Tuning a nanobody against a Bosea DUF1902 protein

The target is a DUF1902 domain-containing protein from Bosea sp.

Target sequence: MDSKLALRVFVSHDAANSVWFVVESDIPGLNVEAPSLDALVEAVTDLAPDLIGDNMRDRDRASSEIAISIRHQLTVKPLQAA

Starting nanobody, numbered sequentially: EVQLQESGGGLVQAGGSLRLSCAASGSVSSSSTMGWYRQAPGKQREVVAVILGGGVTYYVDSVKGRFTISRDNAKNTVYLQMNSLKPEDTAVYYCNVGESLFSDDAEWGKGTLVTVSS

Folding the sequences together gives this model.
């Protein structure tokens, strides 16, 4: 896998609302929410080819395959000083 | 044969809200993808929001956080709640029922005009 072409997709879980969502992405326009992580990954896989082709085609046309790295970020609330 | 009927468009001031509805007549599978697209004058039709059969939603960058898509499978109806409207949201809004985000294999509705004045 060529890390130069790996596009990063940062995901998170909103426990209060029981949804998984894309927080930030190297793929422009990847604004997806899903009821499970598996559903979110599947949606990213389905949408990414079109979004990459629409917004990044000229830059990556010569590449054979583009890897997508999905990162799960844990968001915690810092303790307040007592 | 599926026919789509959009409603809820109109003129609204910036910062306002509208709710679009699109009812499908005929049989529509609960696993179908339903979505809202829009076309501003002189531009290509673009996706706005999509809801897939498993409850996955997708939004274009410019509407994320302001628009909410939902569906009522019992009524074969998809909704688009549009809040914090901006002049750049001005377009004809179309609904579509299909199998994927960019599919053109289903017929489109006639569209409903949304005009946002500043």
């Amino acid at each position: 896998m060529d890390s130069k072409l790996a596009l990063r997709v940062f995901v998170s879980h909103d426990a209060a609302n029981s949804v998984w969502f894309v927080v930030e992405s190297d793929i422009p326009g990847l604004n997806v929410e899903a009821p499970s992580l598996d559903a979110l990954v599947e949606a990213v896989t389905d949408l990414a080819p079109d979004l990459i082709g629409d917004n990044m085609r000229d830059r990556d046309r010569a590449s054979s395959e583009i890897a997508i790295s999905i990162r799960h970020q844990l968001t915690v609330k810092p303790l307040q000083a007592a | 044969e599926v026919q789509l009927q959009e409603s809820g468009g109109g003129l609204v001031q910036a910062g306002g809200s509208l709710r679009l509805s699109c009812a499908a007549s005929g049989s529509v599978s609960s696993s179908s993808t339903m979505g809202w697209y829009r076309q501003a004058p002189g531009k290509q039709r673009e996706v706005v929001a999509v809801i897939l059969g498993g409850g996955v939603t997708y939004y274009v960058d410019s509407v994320k956080g302001r628009f909410t898509i939902s569906r009522d499978n019992a009524k074969n109806t998809v909704y688009l709640q549009m809040n914090s409207l901006k002049p750049e949201d001005t377009a004809v809004y179309y609904c579509n029922v299909g199998e994927s985000l960019f599919s053109d294999d289903a017929e489109w509705g006639k569209g409903t005009l949304v005009t946002v004045s500043s």

Nothing here is measured in a lab: structures and outcomes alike are computed predictions.

The computed effect of G54L, in the binder's CDR2, is negative for binding compared with the start. Neither design docks reliably, so no contact explains why leucine fares worse than glycine.

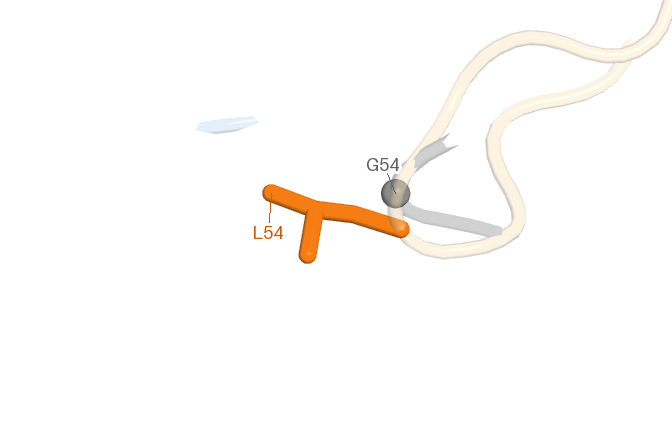
G54L, with no target residue nearby; close-ups show old side chains in gray, new ones in orange and target residues in blue. Dashes in these pictures mark polar contacts in a single prediction; the text follows the consensus of the predictions, so the two can differ.

For the CDR2 mutant G54N, G55D, T57S and Y59L, the predicted result is a loss in binding. The pose remains uncertain and the four replacements can't be separated, so the start stays the best design so far.

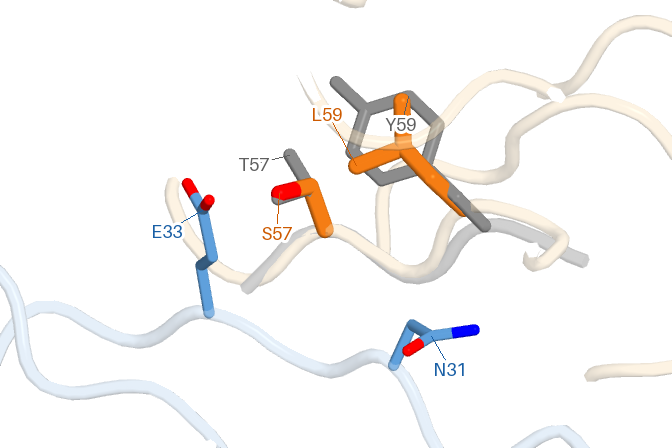
T57S and Y59L, with target N31 and E33.

With G55R in CDR2, the modelled hold on the target is looser. Arginine adds bulk and positive charge, but without a dependable pose I can't say whether either matters.

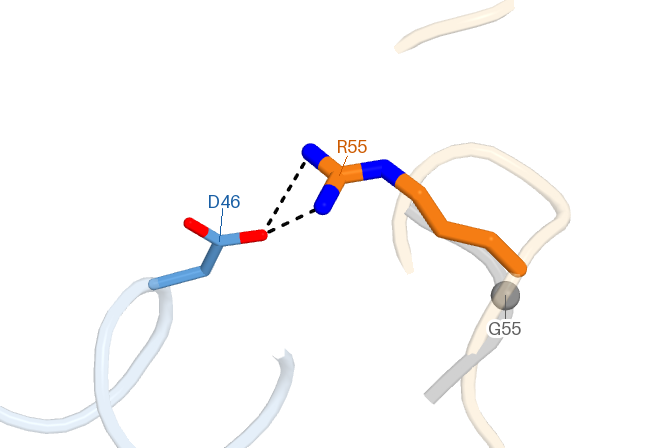
G55R and target D46, with the old binder laid onto the new pose.

The CDR1 mutant S32D is predicted to bind about as well as the start. The added negative charge leaves the docking unresolved, and serine stays.

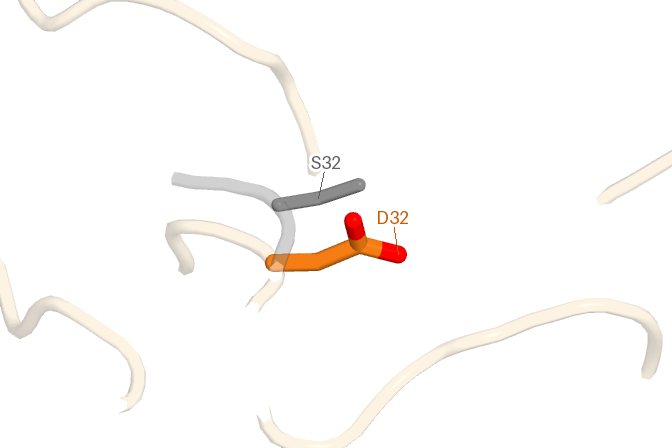
S32D, with no target residue close enough to draw.

Modelling suggests that with A106G in CDR3, the binder gains affinity. Glycine makes no steady target contact, so the benefit may be indirect, perhaps through extra backbone freedom in the loop. This becomes the best design so far, and it has a pose clear enough to read contacts from.

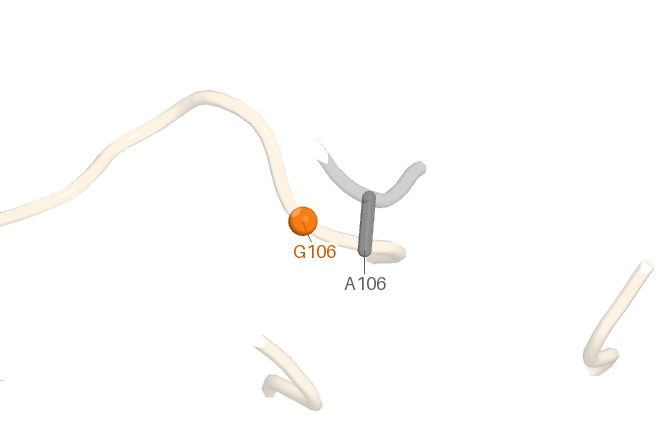
A106G, with no target residue close enough to draw.

I'd call the CDR2 set G54K, V56I, T57E and Y58R a heavy loser for predicted binding. Beforehand, binder G54 grazes target P35, V56 rests against target A34 and A43, and T57 pairs backbones with E33 in a target strand. Binder Y58 hydrogen-bonds to the target's G29 backbone and leans on its L51. The mutant has no reliable pose. Putting glutamate beside an acid and arginine against a leucine could both hurt, though neither is tested alone.

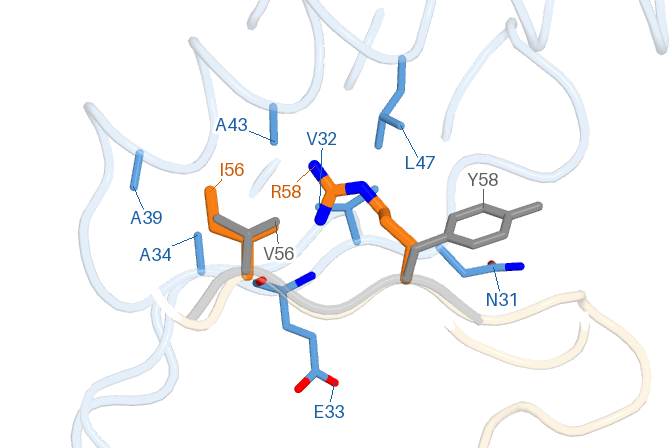
Y58R and V56I laid onto the earlier pose, with target N31 to A34, A39, A43 and L47.

Together, G55F and Y58S compute as strongly negative for binding, and the pose again dissolves. Binder G55 only brushes target E33 and P35, where a ring may not fit, while serine at 58 is probably too short to cover target L51. Either could be responsible.

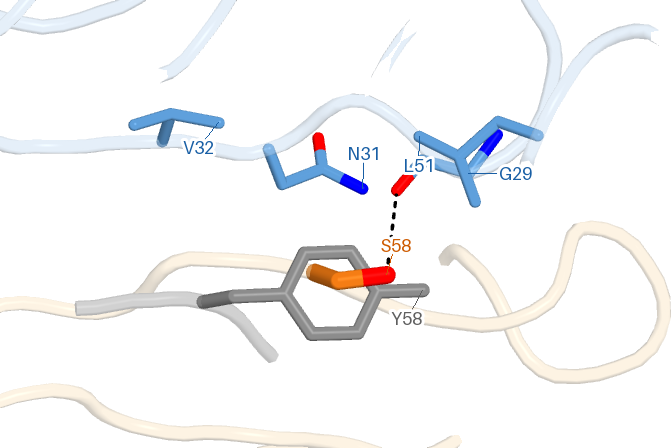
Y58S, with target G29, N31, V32 and L51.

For T33K in CDR1 with Y58F in CDR2, the prediction is a gain over the best design so far. Binder position 33 has no steady target contact before or after. Phenylalanine gives up tyrosine's hydrogen bond to target G29 but now lies against both L47 and L51 of the target helix. A purely nonpolar ring plausibly suits those leucines, although T33K may contribute indirectly. Both replacements carry forward.

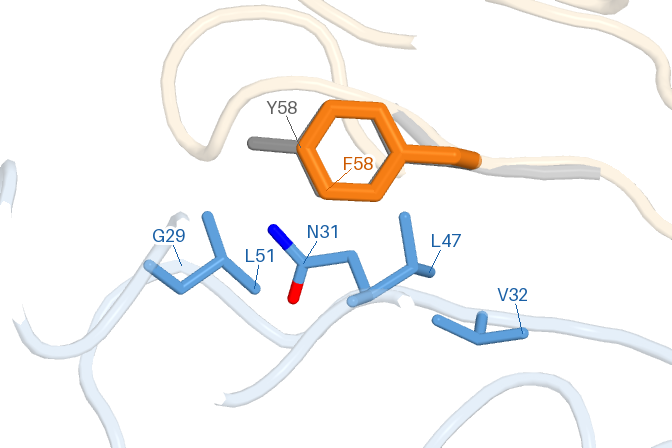
Y58F, with target G29, N31, V32, L47 and L51.

Combine G55D, T57D and F58I in CDR2 with L101I in CDR3, and the modelled grip is much looser, with no trustworthy pose. Two acids arrive near target E33, which may repel them. Isoleucine also displaces binder F58 and L101, both of which touch target L47, so a poorer nonpolar fit is another candidate.

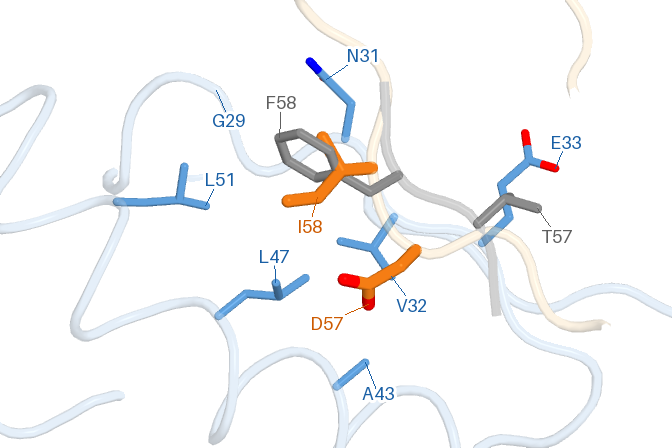
F58I and T57D laid onto the earlier pose, with target residues including E33, L47 and L51.

The CDR3 mutant F102L is predicted to be a far better binder than the best design so far. Phenylalanine sits against target D50 and L51, whereas leucine sits against L47 and D50. Next door, binder L101 gains contact with target A43 and a hydrogen bond from its backbone to target D46. My inference is that the smaller side chain lets the loop settle more snugly along the helix. F102L is kept.

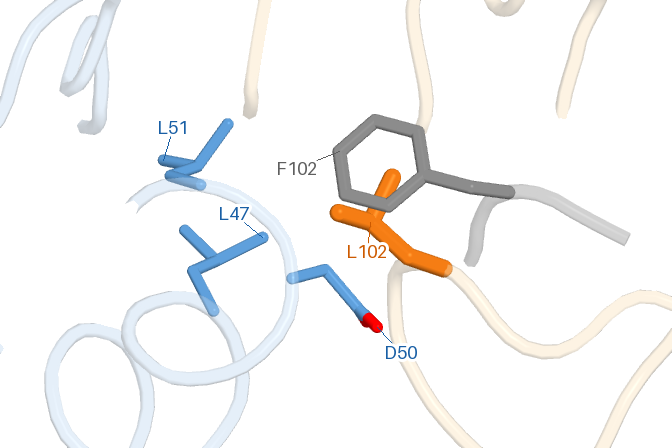
F102L, with target L47, D50 and L51.

With S100G in CDR3, the binder retains its modelled affinity. Serine and glycine both just skim target D46, suggesting the hydroxyl contributes little. S100 stays.

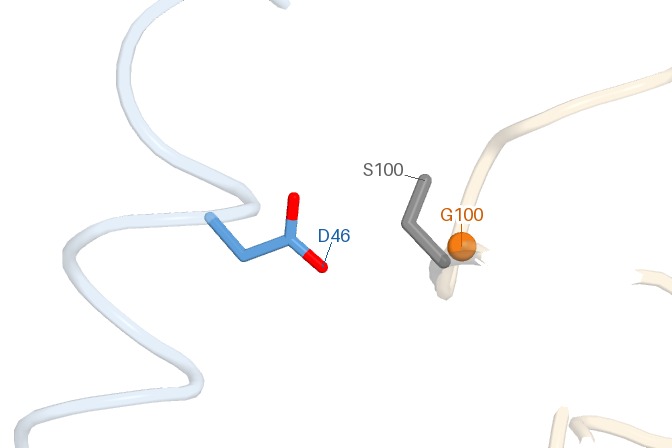
S100G, with target D46.

S32N in CDR1 plus D105P in CDR3 is a big loser for predicted binding. Neither original residue steadily touches the target, yet the mutant no longer docks reliably, so direct contacts don't explain it. Proline might distort CDR3, but it isn't tested alone.

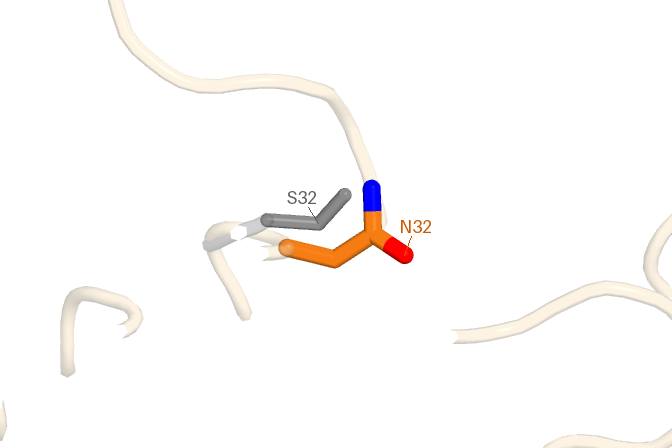
S32N laid onto the earlier pose, with no target residue close enough to draw.

M34F in CDR1 with G54E in CDR2 computes as negative for binding. Binder position 34 stays out of steady contact, and E54 grazes target P35 just as glycine does. Farther away, binder L101 loses its backbone hydrogen bond to target D46. That hints at a shift in how CDR3 sits, which I can't pin on either replacement.

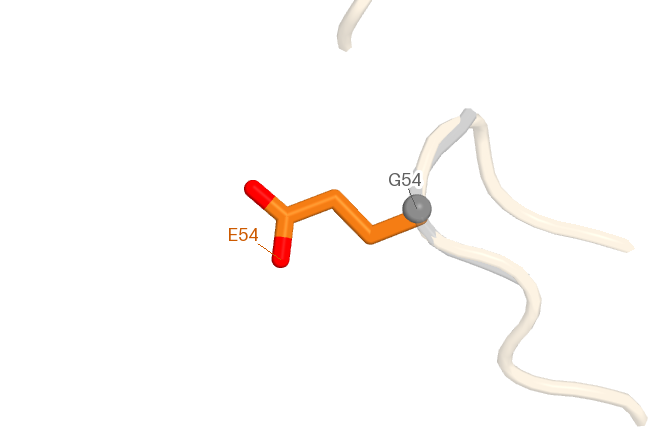
G54E, with no target residue close enough to draw.

For the CDR2 mutant G54M, V56T, T57R and Y59D, the predicted result is improved binding. Binder M54 lightly touches target A39 as well as P35, and T56 keeps valine's contact with target A34. Binder D59 preserves tyrosine's backbone hydrogen bonds with target N31. R57 retains the backbone pairing with target E33 while adding side-chain packing and a salt bridge to it. That charge match is the likeliest explanation, though it isn't isolated. All four enter the best design so far.

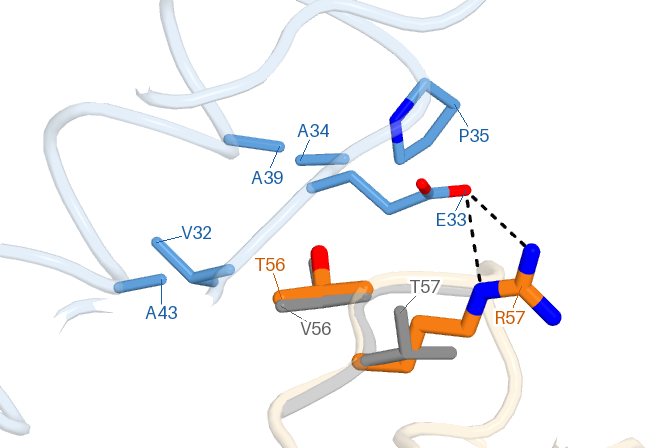
V56T and T57R, with target V32 to P35, A39 and A43.

With S100T in CDR3, the modelled hold is neither tighter nor looser. Threonine makes the same glancing contact with target D46, so its extra methyl seems to find nothing useful. Serine remains.

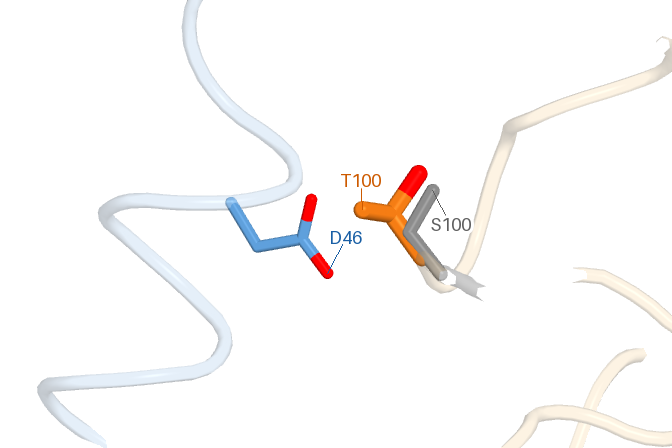
S100T, with target D46.

The CDR2 reversion D59Y is expected to bind about as well as the best design so far. Both residues bond to target N31 through their backbone, which would explain why such different side chains are interchangeable. It also suggests Y59D adds little to the earlier gain. D59 stays.

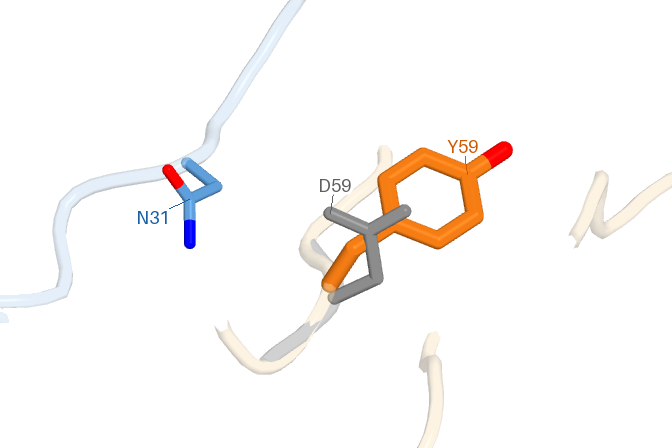
D59Y, with target N31.

Modelling suggests that with T56I and R57S in CDR2 plus S100A and L101N in CDR3, the binder loses a great deal of affinity. No dependable pose survives. Serine can't reproduce R57's salt bridge to target E33, and polar asparagine is a poor substitute for L101 against target A43 and L47. Isoleucine might also crowd target A34. The blame can't be divided.

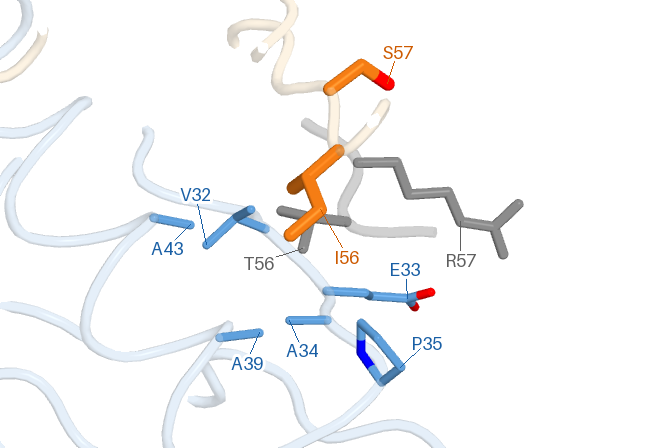
T56I and R57S, with target V32 to P35, A39 and A43.

I'd call D59E in CDR2 with L101K in CDR3 a loser for predicted binding. Binder E59 keeps the backbone bonds to target N31. K101 lies against target D46 and L47 but gives up leucine's contact with A43 and the backbone hydrogen bond to D46, with no salt bridge in return. Since position 59 tolerates both aspartate and tyrosine, I suspect the lysine.

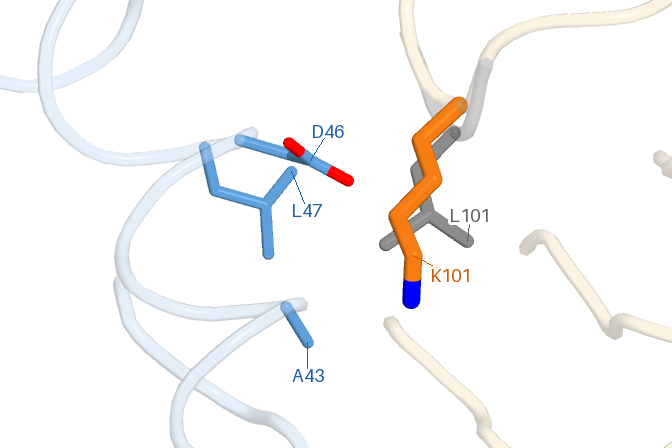
L101K, with target A43, D46 and L47.

The best design overall carries T33K, G54M, V56T, T57R, Y58F, Y59D, F102L and A106G. It has a confidently modelled interface and is predicted to bind far better than the start.

Final sequence: EVQLQESGGGLVQAGGSLRLSCAASGSVSSSSKMGWYRQAPGKQREVVAVILGMGTRFDVDSVKGRFTISRDNAKNTVYLQMNSLKPEDTAVYYCNVGESLLSDDGEWGKGTLVTVSS

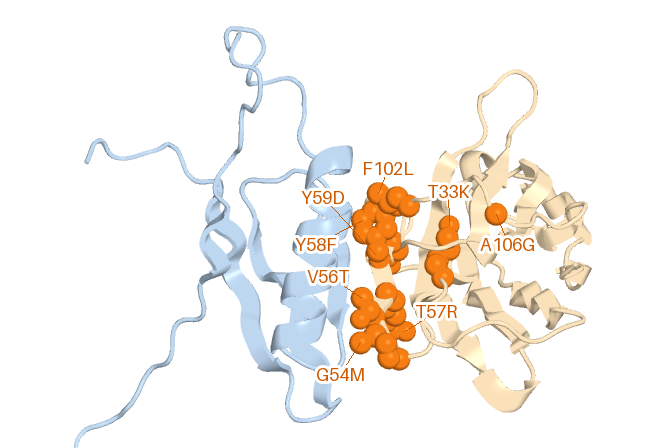
The final complex, with the target pale blue, the binder pale orange and side chains that differ from the start as orange spheres.

So what does this target want? Along its strand, the predictions favor backbone pairing from binder positions 57 and 59, with arginine at 57 to meet target E33 and compact threonine or valine at 56 against target A34. The side chain at 59 seems to matter little. Binder framework residues D61 and K64 also hydrogen-bond to target N31, though neither is varied.

Along the target helix, the predictions favor nonpolar side chains gathered around L47: phenylalanine at binder 58, which also reaches target N31 and L51, leucine at 101, covering target A43 while its backbone bonds to D46, and leucine rather than phenylalanine at 102. Glycine is favored at binder 106 despite making no steady contact, and serine, glycine or threonine will do at 100.

They argue against acids at binder 57, polar or charged residues at 58 and 101, replacing G55, and proline at 105. Most of those warnings come from mutants with several replacements, so treat them as leads to test singly.